The target is a VPA1267 family protein from Pseudomonadota: MANGRQLSRENFETFLVWMASKSDQDFQSLESRGVLSRTKVSRECGFSKSSLDQNPHIKKALRTLESELRDRGVLPSLVKRS

The starting binder is an antibody Fv: VH: EVQLQQSGAELVRPGASVKLSCTASGFDSDDADMHWVKQRPEQGLEWIGRIIPFFGLIRYAPKFQDKATITADTSSNTAYLQLSSLTSEDTAVYYCTRSPLTPNPRFQYWGQGTTLTVSS VL: DIQMTQTTSSLSASLGDRVTISCRASQDVRYYLNWYQQKPDGTVKLLIYYISKLYSGVPSRFSGSGSGTDYSLTISNLEQEDIATYFCQQSRILPATFGGGTKVEIK

A model of the two together, with the target as the first chain:
């Protein structure tokens, strides 16, 4: 049984490979309500949604990815007027 | 302010090993990769490899797999490049550089470079 | 590996000229094409990423364009401080690879 740090490292490495495999069209197909669907992302990466949601490094990398996708128009803006 | 400070110039003999260092300031260590790039006048820029310091995840260019060893010390925000079995082909300027954590790096910050001279 | 080729190793231009530097990839790099400036003192800075996005603090006289395998960097109004060597770099597939560089000099 892998320890939590080893599993976290393996999931993060899987997530990096997953990101590299995707085109902008692929990311658009994963869009839901202005973000990438965490359910679809975790399913495609082959680990639980809980593992994705509890991994602070994956969460940060995913937010960075979403920001970059918004900057080039792949995801819609989330900015609202005050 | 983000800065990368590299160790000083090295003059070494063939067959020796050398360890170069790169210390980052103003960085969150979880937010970026550390990369190493070799520059020779006639050969241009060659990517050596990178480390993701928090996980110790390392990737090398195939050309450098048996030449280079990349390590990091997260407590001091320092990455290292060790070069072994030095030859005249290793004479170059070596840069450290950082990219956002992404599979498709863009080198946003560069150190000043370290000159390595391998001479008998 | 993806080979990056800059066939022009050096060029001379006058102040105020429009300068275009070409870069060719051995295969499609999609939008993972970046440009760097290396000053004579060795200082390296990112100019452009994702083909055409200006990095923070880069003057608007710099622009990038291209698609597929053919890319270019344009300096719309050459200034003295633009004397440097310019490198393209792809990051679609590791290892990251660089063009051979194009040195820009004043006539």

The site is mostly helical. Hydrophobic F12, L16, M19 and A20 lie among polar and charged residues, including R9, H57, K60, E68 and R72. Binder residues are marked HC (heavy chain) or LC (light chain) and numbered sequentially along each chain, while unmarked residues are the target's. All structures and binding outcomes here come from computer prediction, not measurement.

What happens with HC D28->E and HC D31->Y, both in CDR-H1?

Result: Predicted affinity decreases. HC D28 has no steady partner, but HC D31 forms a salt bridge with K60, which tyrosine cannot do. That may be the cost, though the mutant cannot be placed reliably. The starting design remains our template, the best design so far.

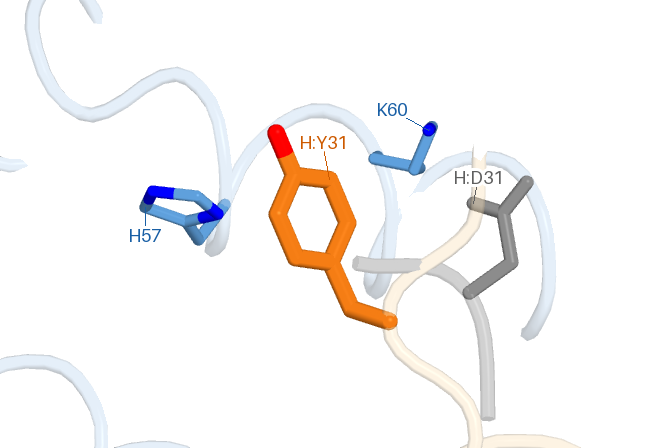
HC D31->Y, overlaid on the template's pose near H57 and K60, with the old side chain gray, the new one orange and target residues blue. In every panel, a dashed line is a polar contact in that particular model; some don't hold up in repeat predictions, and the text doesn't count them.

How about HC D28->F with HC F55->T, in CDR-H2?

Result: Predicted affinity decreases sharply. HC F55 lies against S8, R9, F12 and H57, a surface that a small threonine probably cannot cover. The new contacts are uncertain.

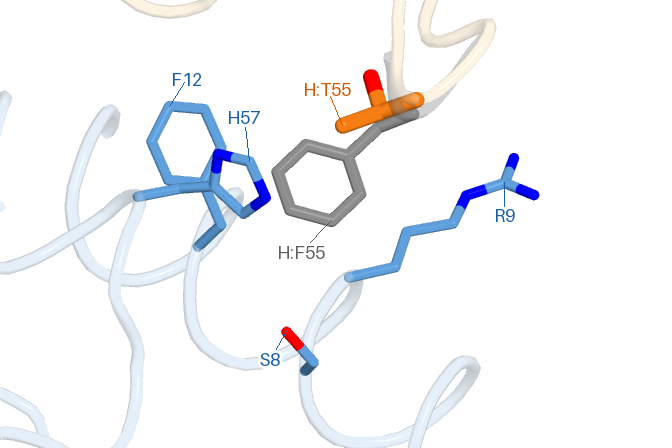
HC F55->T, overlaid on the template's pose beside S8, R9, F12 and H57.

Suppose we combine HC F55->Q with HC P103->D, in CDR-H3?

Result: Again there is a large decrease in predicted affinity, with no dependable pose. HC P103 rests on M19 and A20, so this mutant plausibly brings charge to a nonpolar patch while also giving up the ring at HC 55.

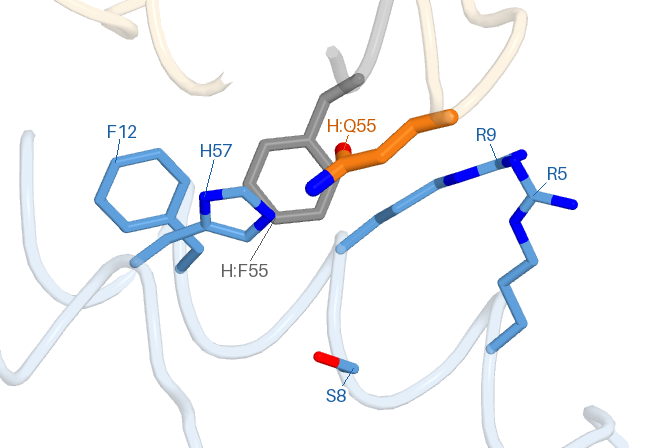
HC F55->Q among R5, S8, R9, F12 and H57.

What do HC F55->L and, in CDR-L1, LC Y31->E do?

Result: They lower predicted affinity and leave the pose unresolved. Leucine is hydrophobic but lacks the flat face that met F12 and H57. LC Y31 lies against D24 and R72, where glutamate might be repelled by the aspartate. Either replacement could be responsible.

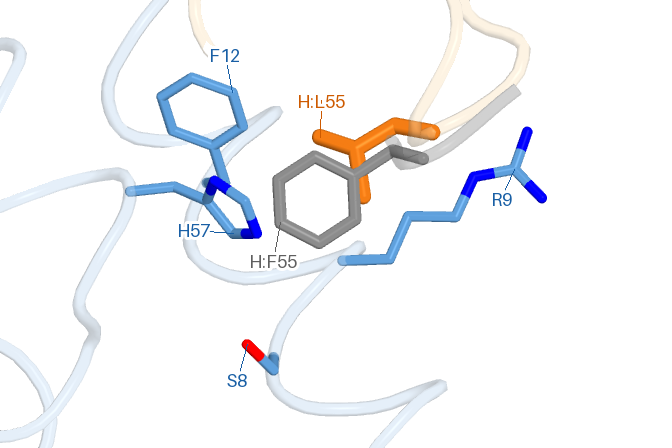
HC F55->L beside S8, R9, F12 and H57.

And HC F55->T together with its loop neighbor HC L57->K?

Result: Predicted affinity falls. HC L57 touches R9 and E13, and where lysine would settle is unclear. The fall is smaller than when the same threonine came with HC D28->F, so the accompanying replacement matters too.

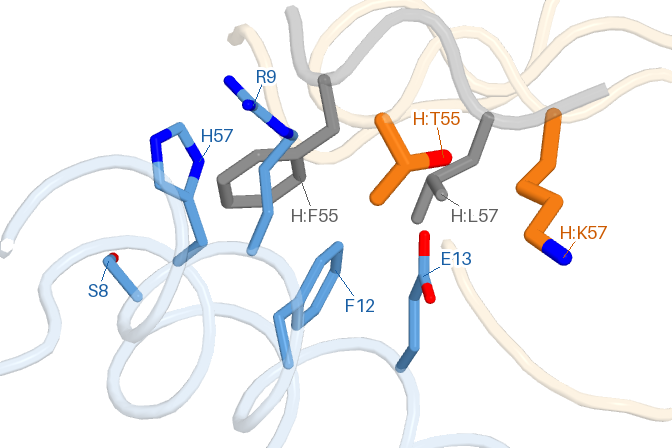
HC F55->T and HC L57->K with S8, R9, F12, E13 and H57.

What follows from HC P103->E plus LC Y50->V, in CDR-L2?

Result: The mutant has lower predicted affinity and no trustworthy placement. Valine cannot make the hydrogen bonds that LC Y50 offers E68 and R72, and glutamate seems a poor match for M19 and A20.

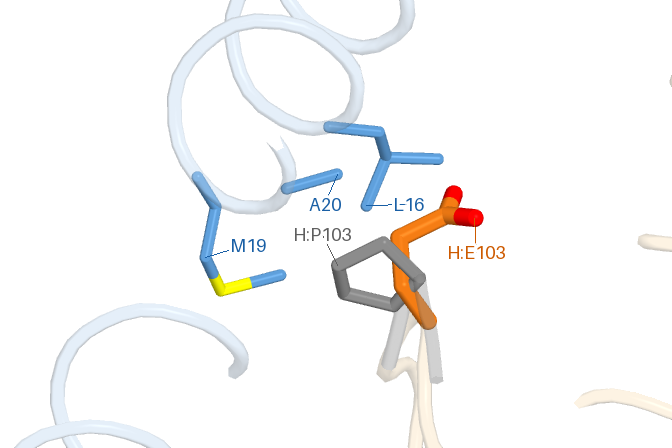
HC P103->E near L16, M19 and A20.

How do two smaller side chains fare, HC I52->T in CDR-H2 and HC P103->A?

Result: Predicted affinity decreases. HC I52 leans on F12, and threonine offers that ring less hydrophobic surface. Alanine may loosen a loop that proline holds against M19 and A20. Without a clear pose, both explanations are tentative.

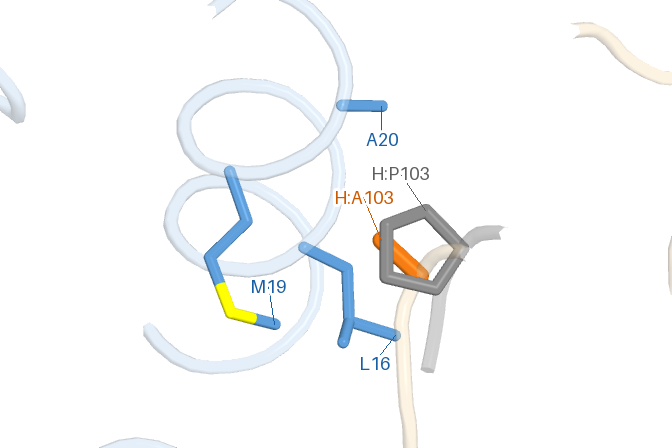
HC P103->A near L16, M19 and A20.

What if HC F55->D accompanies HC P103->Y?

Result: Predicted affinity drops steeply. Burying aspartate where phenylalanine met F12 would probably be costly, even with R9 nearby. The arrangement is too uncertain to say what tyrosine does in place of proline.

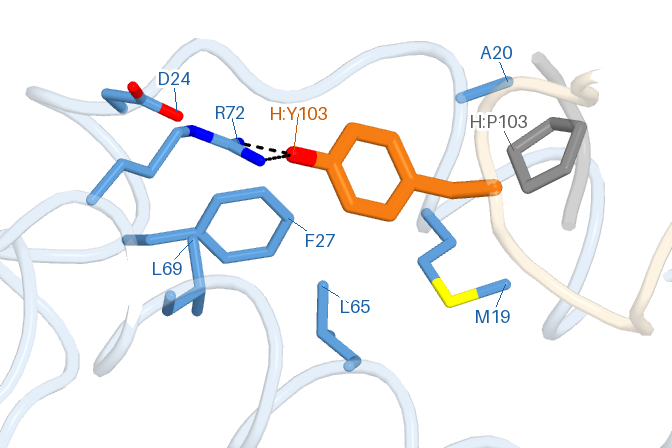
HC P103->Y with surrounding residues including M19, A20, D24 and R72.

Where do HC D30->K, in CDR-H1, and HC I52->L take us?

Result: Predicted affinity goes down, and no firm pose emerges. HC D30 only grazes H57, but lysine adds positive charge to a loop facing K60. Leucine branches differently from isoleucine and may fit F12 less well.

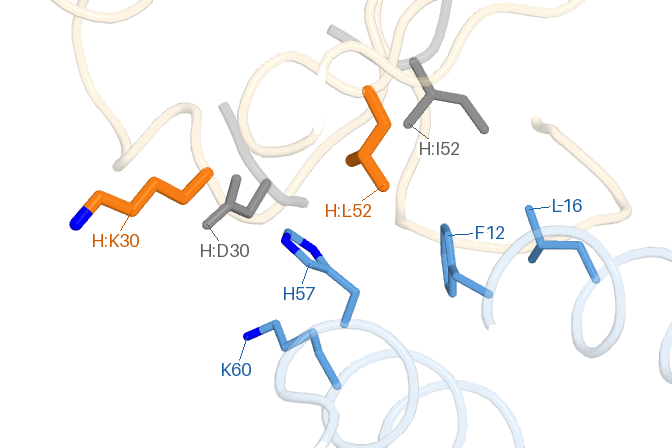
HC I52->L and HC D30->K with F12, L16, H57 and K60.

What would you expect from HC I52->F and HC F54->R, both in CDR-H2?

Result: This pair decreases predicted affinity. The original residues contact F12 and H57 respectively, while the new ones cannot be located with confidence. Phenylalanine may crowd F12, and arginine trades a ring for positive charge near an already basic stretch of the target.

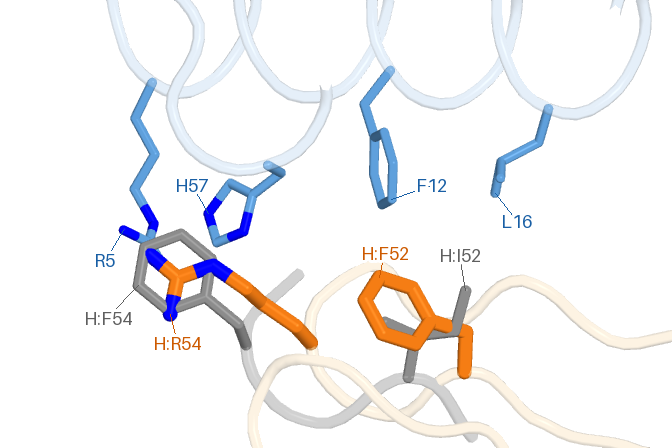
HC F54->R and HC I52->F with R5, F12, L16 and H57.

Within CDR-H3, what comes of HC P103->W and HC R106->K?

Result: Predicted affinity is essentially unchanged. Where proline touched M19 and A20, tryptophan covers L16 and A20 and hydrogen bonds to the L16 backbone. Lysine preserves the salt bridge to E68. Nearby, HC T102 gains L16, while HC L101 leaves F12 for T64 and E68. Gains and losses apparently cancel, and the template stays as it is.

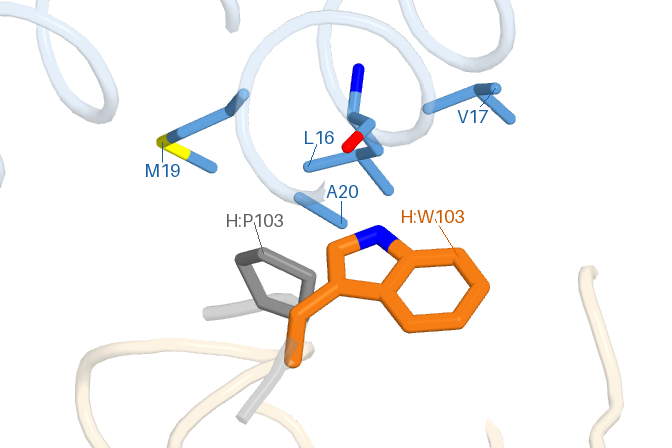
HC P103->W beside L16, V17, M19 and A20.

What about HC F54->L with HC L57->V?

Result: A decrease in predicted affinity follows. Both side chains stay hydrophobic but shrink, so they may reach less well toward H57 and toward R9 and E13, respectively. The pose is too doubtful to confirm this.

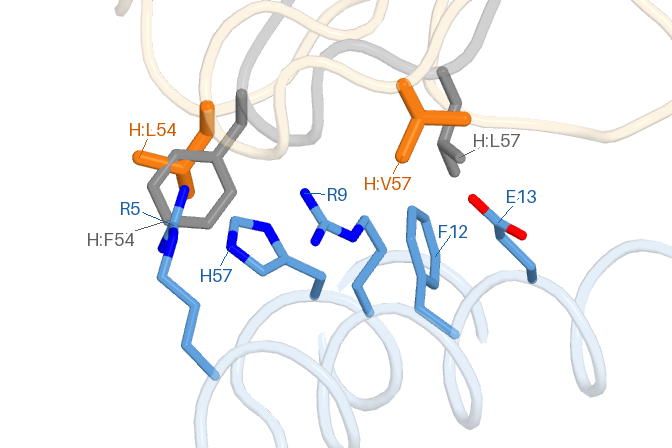
HC L57->V and HC F54->L with R5, R9, F12, E13 and H57.

How does the binder respond to HC S29->D, in CDR-H1, and HC F55->Y?

Result: Predicted affinity increases. HC S29 had no steady contact, whereas aspartate forms a salt bridge with K60. Tyrosine keeps the ring against S8, R9, F12 and H57, adds hydrogen bonds to S8, N55 and H57, and bonds to R9 through its backbone. Elsewhere, HC L101 gains H57 and LC Y50 loses its bond to E68. Either replacement could drive the gain, and both enter the template.

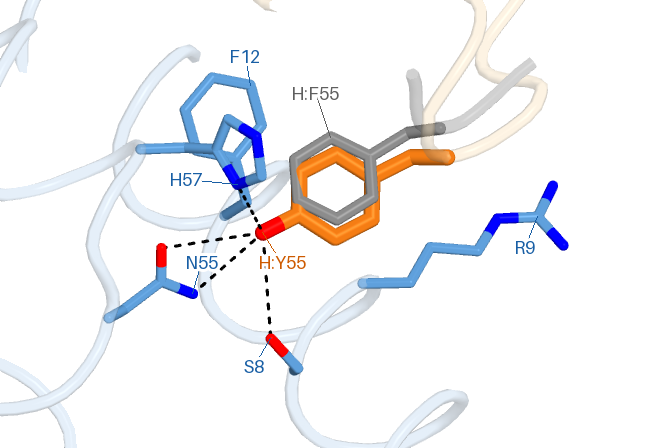
HC F55->Y among S8, R9, F12, N55 and H57.

On this template, what do HC L101->I in CDR-H3 and LC I51->T in CDR-L2 bring?

Result: They raise predicted affinity, and both are kept. HC I101 retains F12 but lets go of H57, while LC 51 has no steady contact before or after. HC D31 trades its K60 salt bridge for a hydrogen bond to H57, HC L57 reaches F12, and LC Y50 bonds to R72. HC Y55 loses its bonds to S8 and H57. These mixed shifts do not clearly explain the gain.

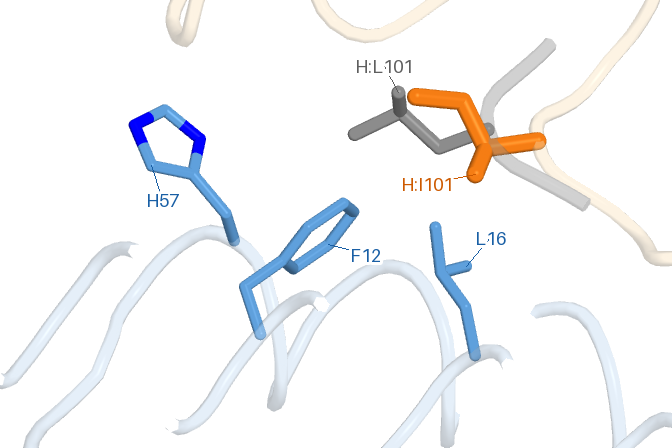
HC L101->I near F12, L16 and H57.

What is the effect of HC D31->E with HC F54->L?

Result: Predicted affinity decreases greatly, and the template stands. HC D31 hydrogen bonds to H57 and lies against it and K60, while HC F54 now contacts both F12 and H57. A longer acid and a missing ring may disturb this cluster, although the mutant's own contacts are unresolved.

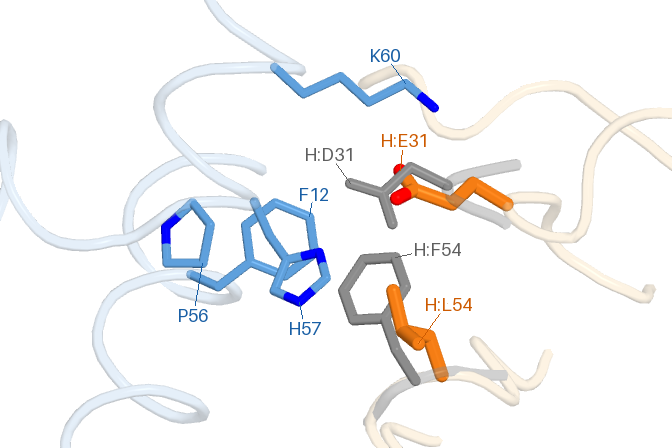
HC D31->E and HC F54->L with F12, P56, H57 and K60.

And if we pair HC L57->I with LC Y32->L, in CDR-L1?

Result: Predicted affinity increases, and both replacements join the template. Isoleucine touches R9, F12 and E13 just as leucine did. LC L32 only brushes R72, to which tyrosine made a hydrogen bond. The contacts do not account for the improvement.

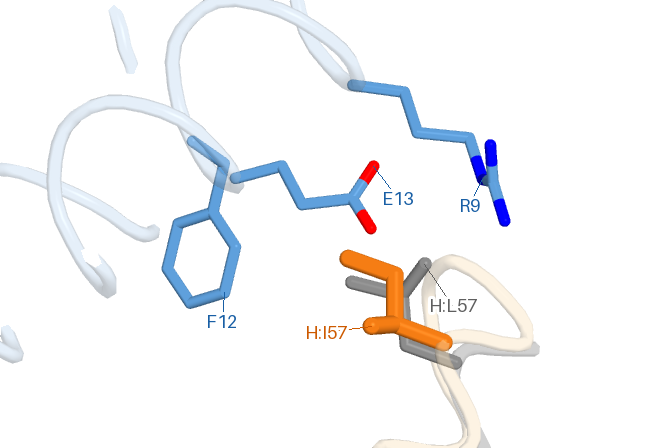
HC L57->I beside R9, F12 and E13.

The best design overall carries HC S29->D, HC F55->Y, HC L57->I, HC L101->I, LC Y32->L and LC I51->T: VH: EVQLQQSGAELVRPGASVKLSCTASGFDDDDADMHWVKQRPEQGLEWIGRIIPFYGIIRYAPKFQDKATITADTSSNTAYLQLSSLTSEDTAVYYCTRSPITPNPRFQYWGQGTTLTVSS VL: DIQMTQTTSSLSASLGDRVTISCRASQDVRYLLNWYQQKPDGTVKLLIYYTSKLYSGVPSRFSGSGSGTDYSLTISNLEQEDIATYFCQQSRILPATFGGGTKVEIK

Its predicted affinity is far above that of the starting design, with moderate confidence in the modelled interface.

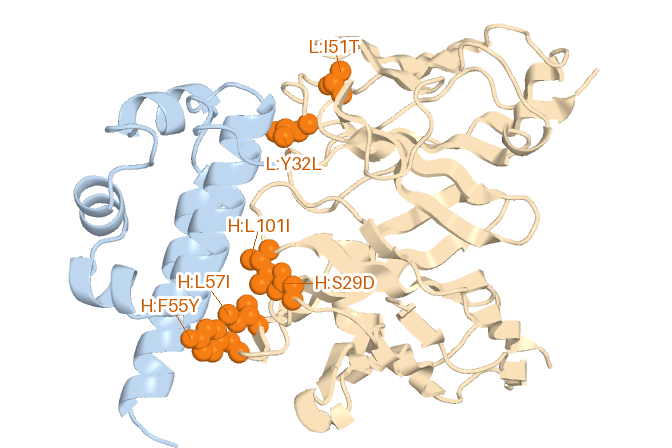
The final complex, with the target pale blue, the binder pale orange and the replaced side chains as orange spheres.

So what does this target want? The predictions favor a hydrophobic cluster around F12, with isoleucines at HC 52, HC 57 and HC 101, phenylalanine at HC 54, and a tyrosine at HC 55 that both packs and hydrogen bonds. They favor aspartates at HC 29 and HC 31, facing K60 and H57, and a positive side chain at HC 106 for E68. Proline suits HC 103 beside M19 and A20, though tryptophan is tolerated alongside HC K106. LC Y50 and LC K53 add hydrogen bonds to D24 and the D71 backbone.

The predictions disfavor losing the rings at HC 54 or HC 55, placing acids at HC 103, and exchanging HC I52 or HC D31. Because every mutant carries a pair of replacements, each preference for a single position remains an inference.